Mutating a helical minibinder against MobC

A lone phenylalanine, the only aromatic residue of the site, sat near one end of a long helical surface rich in leucine and isoleucine. That surface belonged to the target, the plasmid mobilization relaxosome protein MobC from Gammaproteobacteria, and an 83-residue minibinder laid two helices along it.

Target sequence: MTAIKRNKVYKVRFSDAEVQKIKDANILNIAKYLRDTSLAQIDATQGNAKKKNQENHYTKLDRDFLLELSRIGGNINQIAKAINTDIASSRPLDAARLLHLLIGIDQTLKELKK

Starting binder: MELTEEEKERRRKERKEAIKELKELLKELIKYHTELVKLVEFIHDNPDLFSDEDQEEIYEIYDKMQRISRKMREKTREYEELQ

Co-folded model of the target and the binder:
């Protein structure tokens, strides 16, 4: 499994009124919102310049959803390996380790439900 | 030669249906994940109460989650073939 590394940082400043507007829109993850909307706008501009019948905005949203599902599937397989290793070794299930792994995907699962 | 407008619309509808089915599978996955987190959290907080029956229940819930995950991968592949 290969994860996208996001190690480039830009600082963005907002006025108090702009922050309130963002809060009123119920945007919980501002960094993700800025990234997703700016990149979608760039893709739309380039799509209009090159190929008019390329996939639309909804198809890009579908691909993002499917990528997150694939990541969850990989995490589920890693937890399966941990469980099966304990079974094969006749050891008691390590509840603390299993809980840590399950919590690691919980926020992603709940966000995808929406 | 490009696909006809009728073929493009059919594929669009089938992709929408595939996403609907994936969302239903995700709801099931979240249901079992929530059950599993609650059970494992209880056992973590109360290790003296951990039984063989609890261990079997954990394995059963996880097997259901793996089955759902495989169905999701298959449906994702079907979606990608409609691109």
């Amino acid at each position: 499994m290969t994860a996208i590394k996001r190690n480039k940082v830009y600082k963005v400043r907002f006025s108090d009124a702009e922050v309130q507007k963002i809060k009123d829109a119920n945007i919980l993850n501002i960094a993700k919102y800025l990234r997703d909307t700016s990149l979608a706008q760039i893709d739309a501009t380039q799509g209009n310049a090159k190929k008019k019948n390329q996939e639309n905005h909804y198809t890009k949203l579908d691909r993002d959803f499917l990528l997150e599902l694939s990541r969850i599937g990989g995490n589920i397989n890693q937890i399966a390996k941990a469980i099966n290793t304990d079974i094969a070794s006749s050891r008691p299930l390590d509840a603390a380790r299993l809980l840590h792994l399950l919590i690691g995907i919980d926020q992603t699962l709940k966000e995808l439900k929406k | 030669m490009e696909l006809t407008e009728e073929e493009k619309e059919r594929r669009r509808k089938e992709r929408k249906e595939a996403i609907k089915e994936l969302k239903e599978l995700l709801k099931e996955l979240i249901k079992y994940h929530t059950e599993l987190v609650k059970l494992v959290e209880f056992i973590h907080d109360n290790p003296d109460l951990f039984s063989d029956e609890d261990q079997e229940e954990i394995y059963e819930i996880y097997d259901k989650m793996q089955r759902i995950s495989r169905k999701m991968r298959e449906k994702t592949r079907e979606y990608e073939e409609l691109q």

Every complex was modelled, so structures and binding outcomes alike were predictions rather than measurements. Each mutant was made from, and compared with, the baseline, meaning the best binder design up to that point.

1. Ile19→His + Met72→Phe + Thr76→Trp was evaluated for binding, and the prediction was strongly unfavorable. Ile19, on the binder's first helix, had rested against target Asp62 and Phe65, while Met72 and Thr76, on the second, met target Leu69 and Leu66. The mutant could not be placed reliably. Crowding by three new rings was plausible, but no single mutation could be blamed.

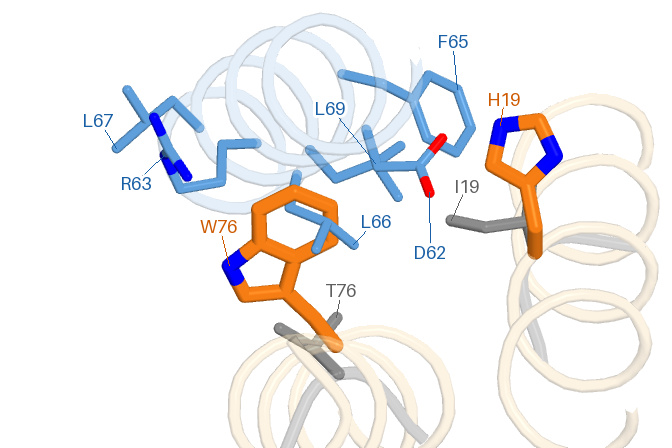
Ile19→His and Thr76→Trp overlaid on the earlier pose, with old side chains gray, new ones orange, and target residues, including Asp62, Phe65 and Leu66, blue. Here and below, any dashes link polar atoms that lie close in one sampled model; the text follows the consensus of the predictions, so the two can differ.

2. The predicted binding call for Ile43→Val was a gain, and this mutant became the baseline. Either side chain, late in the first helix, only grazed target Ala95. Binder Gln55 and Tyr59 picked up contacts with target Leu93, so losing a methyl group may have let this end settle differently.

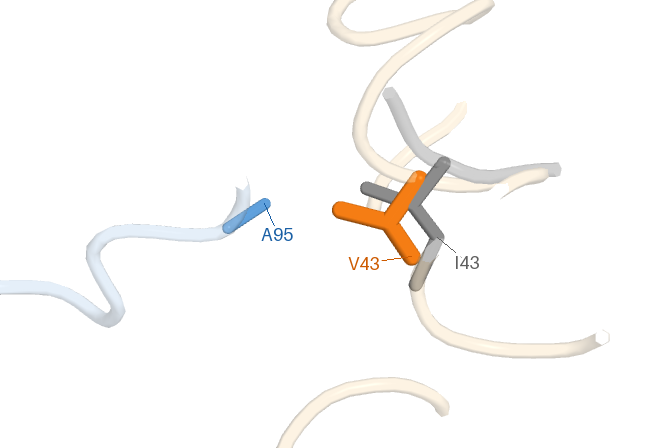
Ile43→Val beside target Ala95, with the old binder overlaid on the new pose.

3. With Lys23→Phe + Phe50→Tyr + Tyr79→Trp, the baseline was expected to remain much the better binder. First-helix Lys23 had lain against target Phe65, and loop residue Phe50 against target Leu93. Second-helix Tyr79 had touched target Leu66 and hydrogen-bonded to target Asp62. No dependable complex emerged, and losing the Tyr79 hydroxyl was only one possible cause.

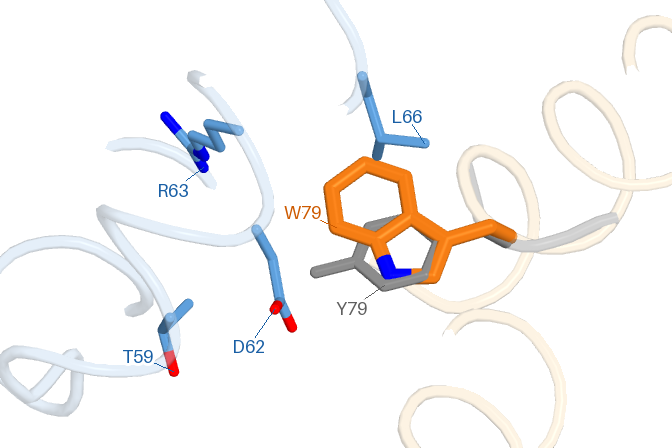
Tyr79→Trp overlaid on the earlier pose, near target Asp62, Arg63 and Leu66.

4. Gln55→Ala was assessed, and the computed verdict was strongly unfavorable. The glutamine, early in the second helix, had leaned on Leu93 in the target's loop, and with alanine the binder found no convincing position. The longer side chain may have helped seat this end, although one contact hardly explained so large a loss.

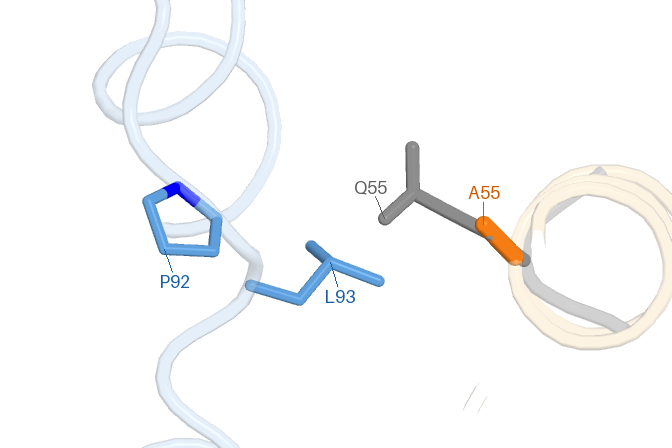
Gln55→Ala beside target Pro92 and Leu93.

5. The binding prediction for Lys8→Leu + Lys23→Glu + Glu41→Asn was a loss. Along the first helix, position 8 still had no lasting partner, 23 still met target Phe65, and 41 still met target Leu99. The contacts did not explain the result, though all three mutations altered charge.

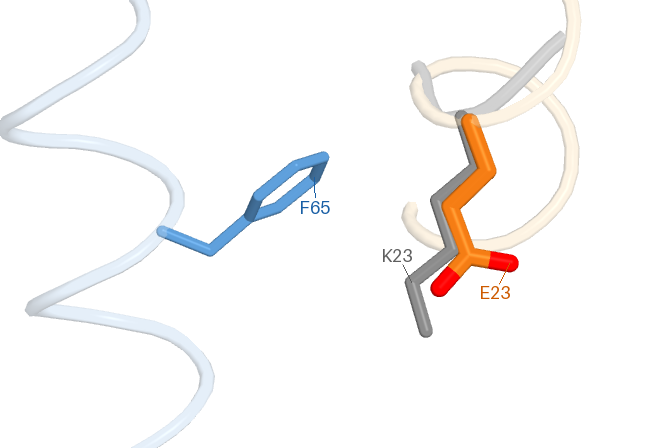
Lys23→Glu beside target Phe65.

6. With Leu26→Ala, the baseline was predicted to stay the better binder. This first-helix leucine had bridged target Phe65 and Leu112. Alanine kept only the latter, and binder Ile19 also lost touch with target Phe65, suggesting that the leucine's bulk supported the hydrophobic cluster around that ring.

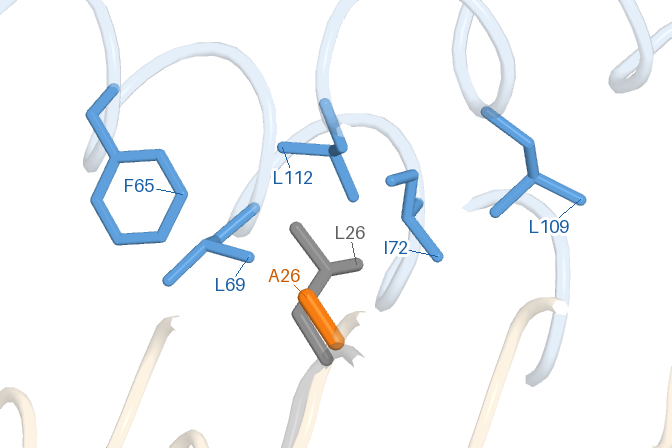
Leu26→Ala among target Phe65, Leu69 and Leu112.

7. Met1→Lys + Arg15→Glu + Tyr62→Arg was evaluated, and the prediction was heavily unfavorable. Neither the terminal Met1 nor first-helix Arg15 had held a steady contact. Second-helix Tyr62 had covered target Ile76, Ile79, Ala80 and Ile83, hydrogen-bonding to the backbone of Ile76 and Ala80. The mutant's placement was unresolved. A charge on that nonpolar patch was the likeliest culprit, but it was not tested alone.

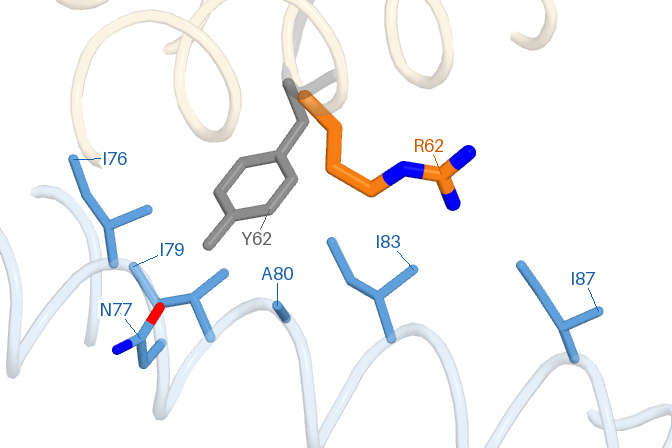
Tyr62→Arg overlaid on the earlier pose, near target Ile76, Ile79, Ala80 and Ile83.

8. The computed binding call for Leu36→Ile was essentially no change, so the baseline stood. Both isomers reached target Leu102 from the first helix, which suggested that this hydrophobic contact tolerated either branching pattern.

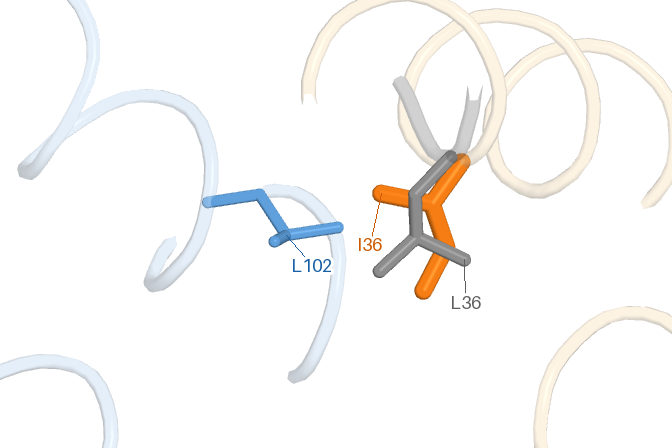
Leu36→Ile beside target Leu102.

9. Against Glu2→Pro + Leu22→Ala + Leu29→Ile, the baseline was expected to bind far better. Glu2, in the opening loop, had no regular partner. On the first helix, Leu22 had contacted target Phe65 and Leu69, and Leu29 target Ile76. No trustworthy arrangement remained, perhaps because alanine left a hydrophobic gap, though the other mutations could have contributed.

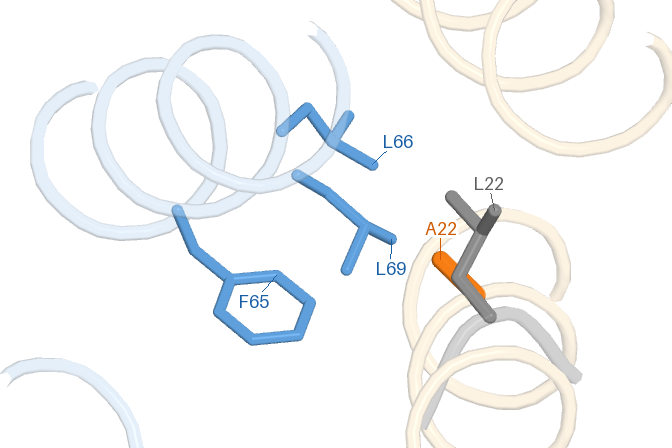
Leu22→Ala near target Phe65, Leu66 and Leu69.

10. Lys8→Glu was examined, and the prediction was neutral, leaving the baseline in place. Neither residue, early in the first helix, engaged the target consistently, which probably explained why reversing the charge mattered so little.

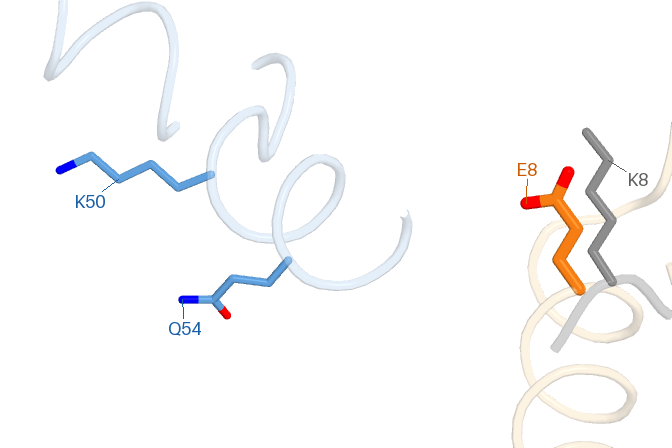
Lys8→Glu with target Lys50 and Gln54.

11. The modelled binding call for Ile30→Val + Phe50→Ile + Thr76→Val was a large loss. First-helix Ile30 had touched target Leu109 and Lys113, loop residue Phe50 target Leu93, and second-helix Thr76 target Leu66. The mutant had no well-defined binding position. Two contacting side chains shrank and another lost its hydroxyl, so modest costs may have added up.

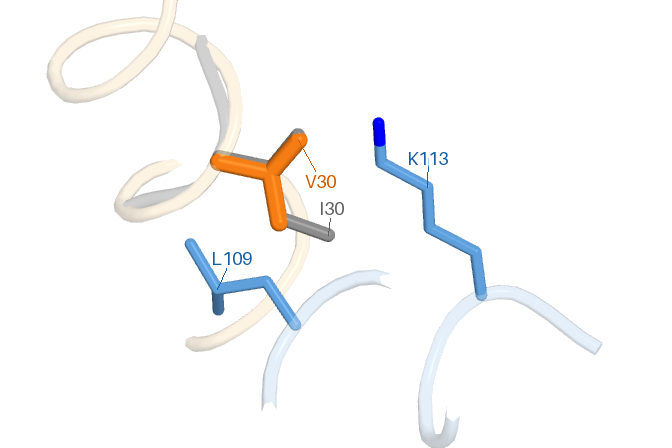
Ile30→Val overlaid on the earlier pose, beside target Leu109 and Lys113.

12. With Ala18→Leu + His44→Ile + Ser69→Asn, the baseline was predicted to be outperformed, and all three were carried forward. On the first helix, position 18 still made no steady contact, while 44 kept target Ala95 and traded target Ala96 for Leu99, a natural partner for isoleucine. Second-helix position 69 stayed against target Ile76. Binder Ile30 let go of target Lys113, and binder Tyr59 of target Leu93. The gain could not be assigned to any one mutation.

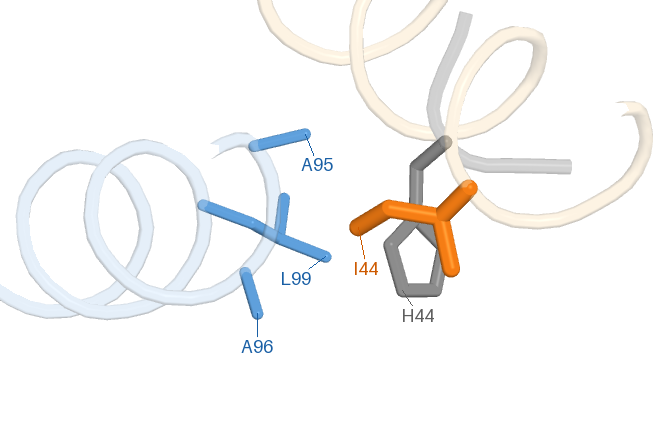
His44→Ile near target Ala95, Ala96 and Leu99.

13. Tyr62→Ala was evaluated, and the prediction was strongly favorable, making this the new baseline. Alanine gave up the tyrosine's backbone hydrogen bonds and broad packing, merely brushing target Ile79 and Ile83. Elsewhere, binder Val40 gained target Leu102 and binder Met65 gained target Ile76, while binder Leu26 lost target Leu112. The ring may have propped the helices apart despite its contacts, a reading also compatible with the poor showing of the mutant carrying a bulky arginine here.

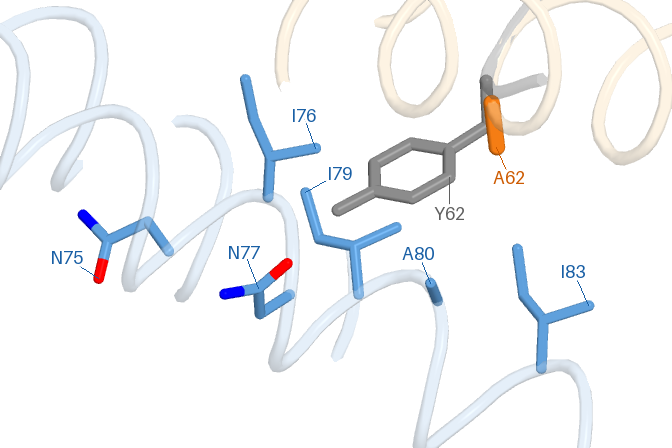
Tyr62→Ala facing target Ile76, Ile79, Ala80 and Ile83.

14. The predicted call for Tyr59→Ser was no real change in binding, and the tyrosine stayed. Its ring had reached from the second helix onto target Ile83 and Ile87, which serine scarcely touched. That packing apparently added little.

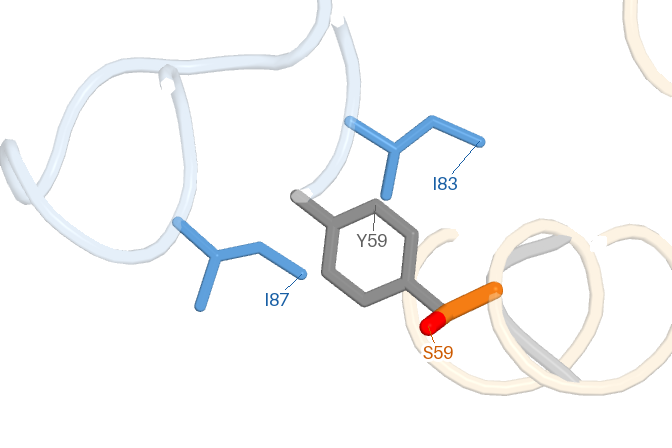
Tyr59→Ser near target Ile83 and Ile87, with the old binder overlaid on the new pose.

15. With Ile19→Tyr + Tyr59→His + Met65→Val, the baseline was expected to remain the better binder by a wide margin. Ile19 had met target Asp62 and Phe65, Tyr59 target Ile83 and Ile87, and second-helix Met65 target Ile76. The mutant yielded no credible complex. As in the first mutant, a ring at position 19 was suspect, but shortening Met65 could also have hurt.

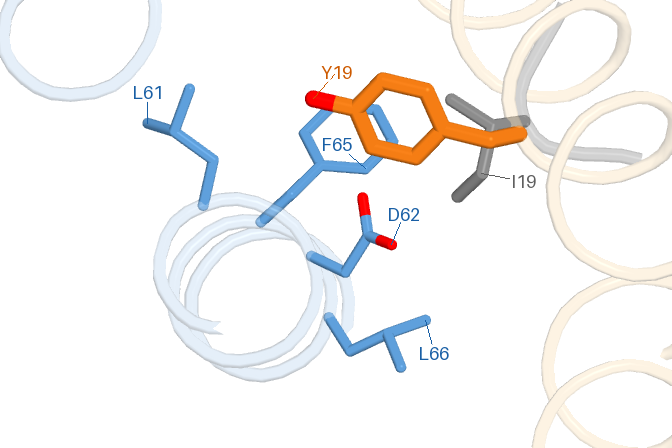
Ile19→Tyr near target Asp62, Phe65 and Leu66.

16. Glu80→Tyr was assessed, and the computed effect was neutral, so it was not kept. Near the end of the second helix, tyrosine reached target Leu66 where glutamate had no stable contact. Binder Thr76 and Tyr79 already covered that leucine, perhaps leaving little to gain.

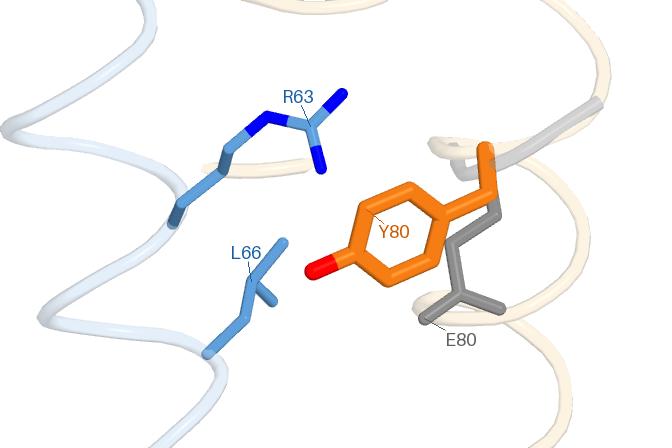
Glu80→Tyr beside target Arg63 and Leu66.

17. The binding prediction for Glu41→Thr + Ile44→His + Glu80→Tyr was about no change, and the baseline held. Position 41 still only skimmed target Leu99, while His44 kept target Ala95 and exchanged target Leu99 for Ala96. Tyr80 again met target Leu66, and binder Tyr59 regained target Leu93. Isoleucine at 44 thus seemed dispensable here, unless the other mutations compensated.

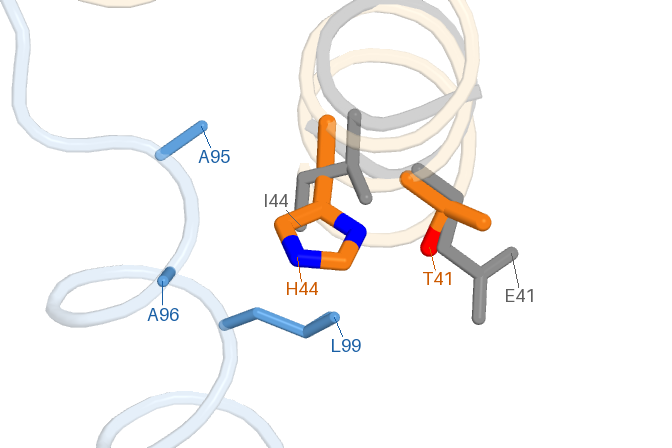
Ile44→His and Glu41→Thr near target Ala95, Ala96 and Leu99.

18. With Glu35→Lys, the baseline was predicted to be roughly matched, and it was retained. Neither side chain at this first-helix position held on to the target. Binder Gln55 lost its packing against target Leu93 without evident cost, so that contact alone probably did not explain the fourth mutant.

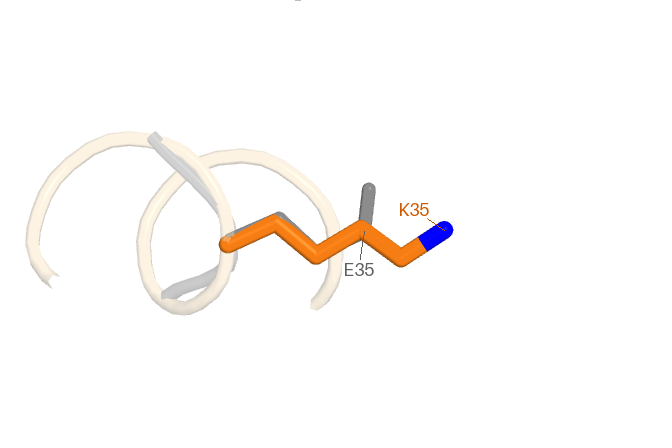
Edit site Glu35→Lys, with no target residue near enough to draw.

The best design was the thirteenth mutant, carrying Ala18→Leu + Ile43→Val + His44→Ile + Tyr62→Ala + Ser69→Asn. Its interface was modelled with confidence, and it was predicted to bind far better than the start.

Final binder: MELTEEEKERRRKERKELIKELKELLKELIKYHTELVKLVEFVIDNPDLFSDEDQEEIYEIADKMQRINRKMREKTREYEELQ

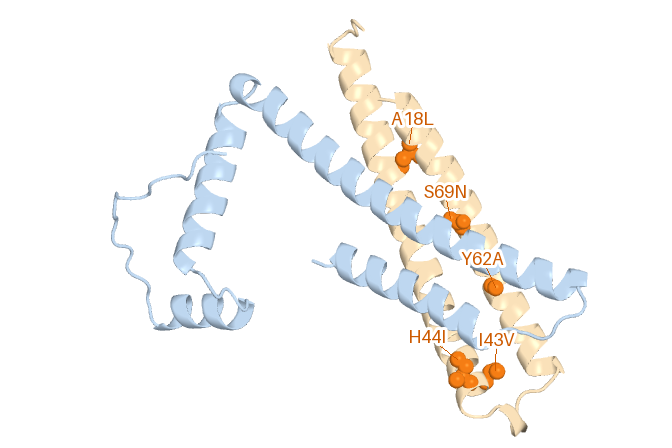
The whole final complex, with the target pale blue, the binder pale orange, and side chains that differ from the start as orange spheres.

Against MobC, the predictions favored a long, mostly aliphatic stripe on the binder's first helix. Binder Ile19, Leu22 and Leu26 surrounded target Phe65, and binder Leu36, Val37, Val40 and Ile44 covered the target from Ala95 to Leu102, with valine preferred to isoleucine at binder position 43. Binder Phe50, Gln55 and Ile58 gathered around target Leu93, the glutamine also hydrogen-bonding to its backbone.

On the second helix, the predictions favored a small side chain at 62, with binder Met65 lying against target Ile76. The final model also had polar links from binder Gln66 and Asn69 to target Asn77, Tyr79 to target Asp62, His33 to the backbone of target Leu102, and Arg12 to target Glu55, though none was tested alone.

The clearest things to avoid were cutting binder Leu26 or Gln55 back to alanine. Rings at 19, alanine at 22 and arginine at 62 were disfavored only in combination with other mutations. Aromatic packing at 59 or 80 and charge reversals at 8 or 35 made little predicted difference.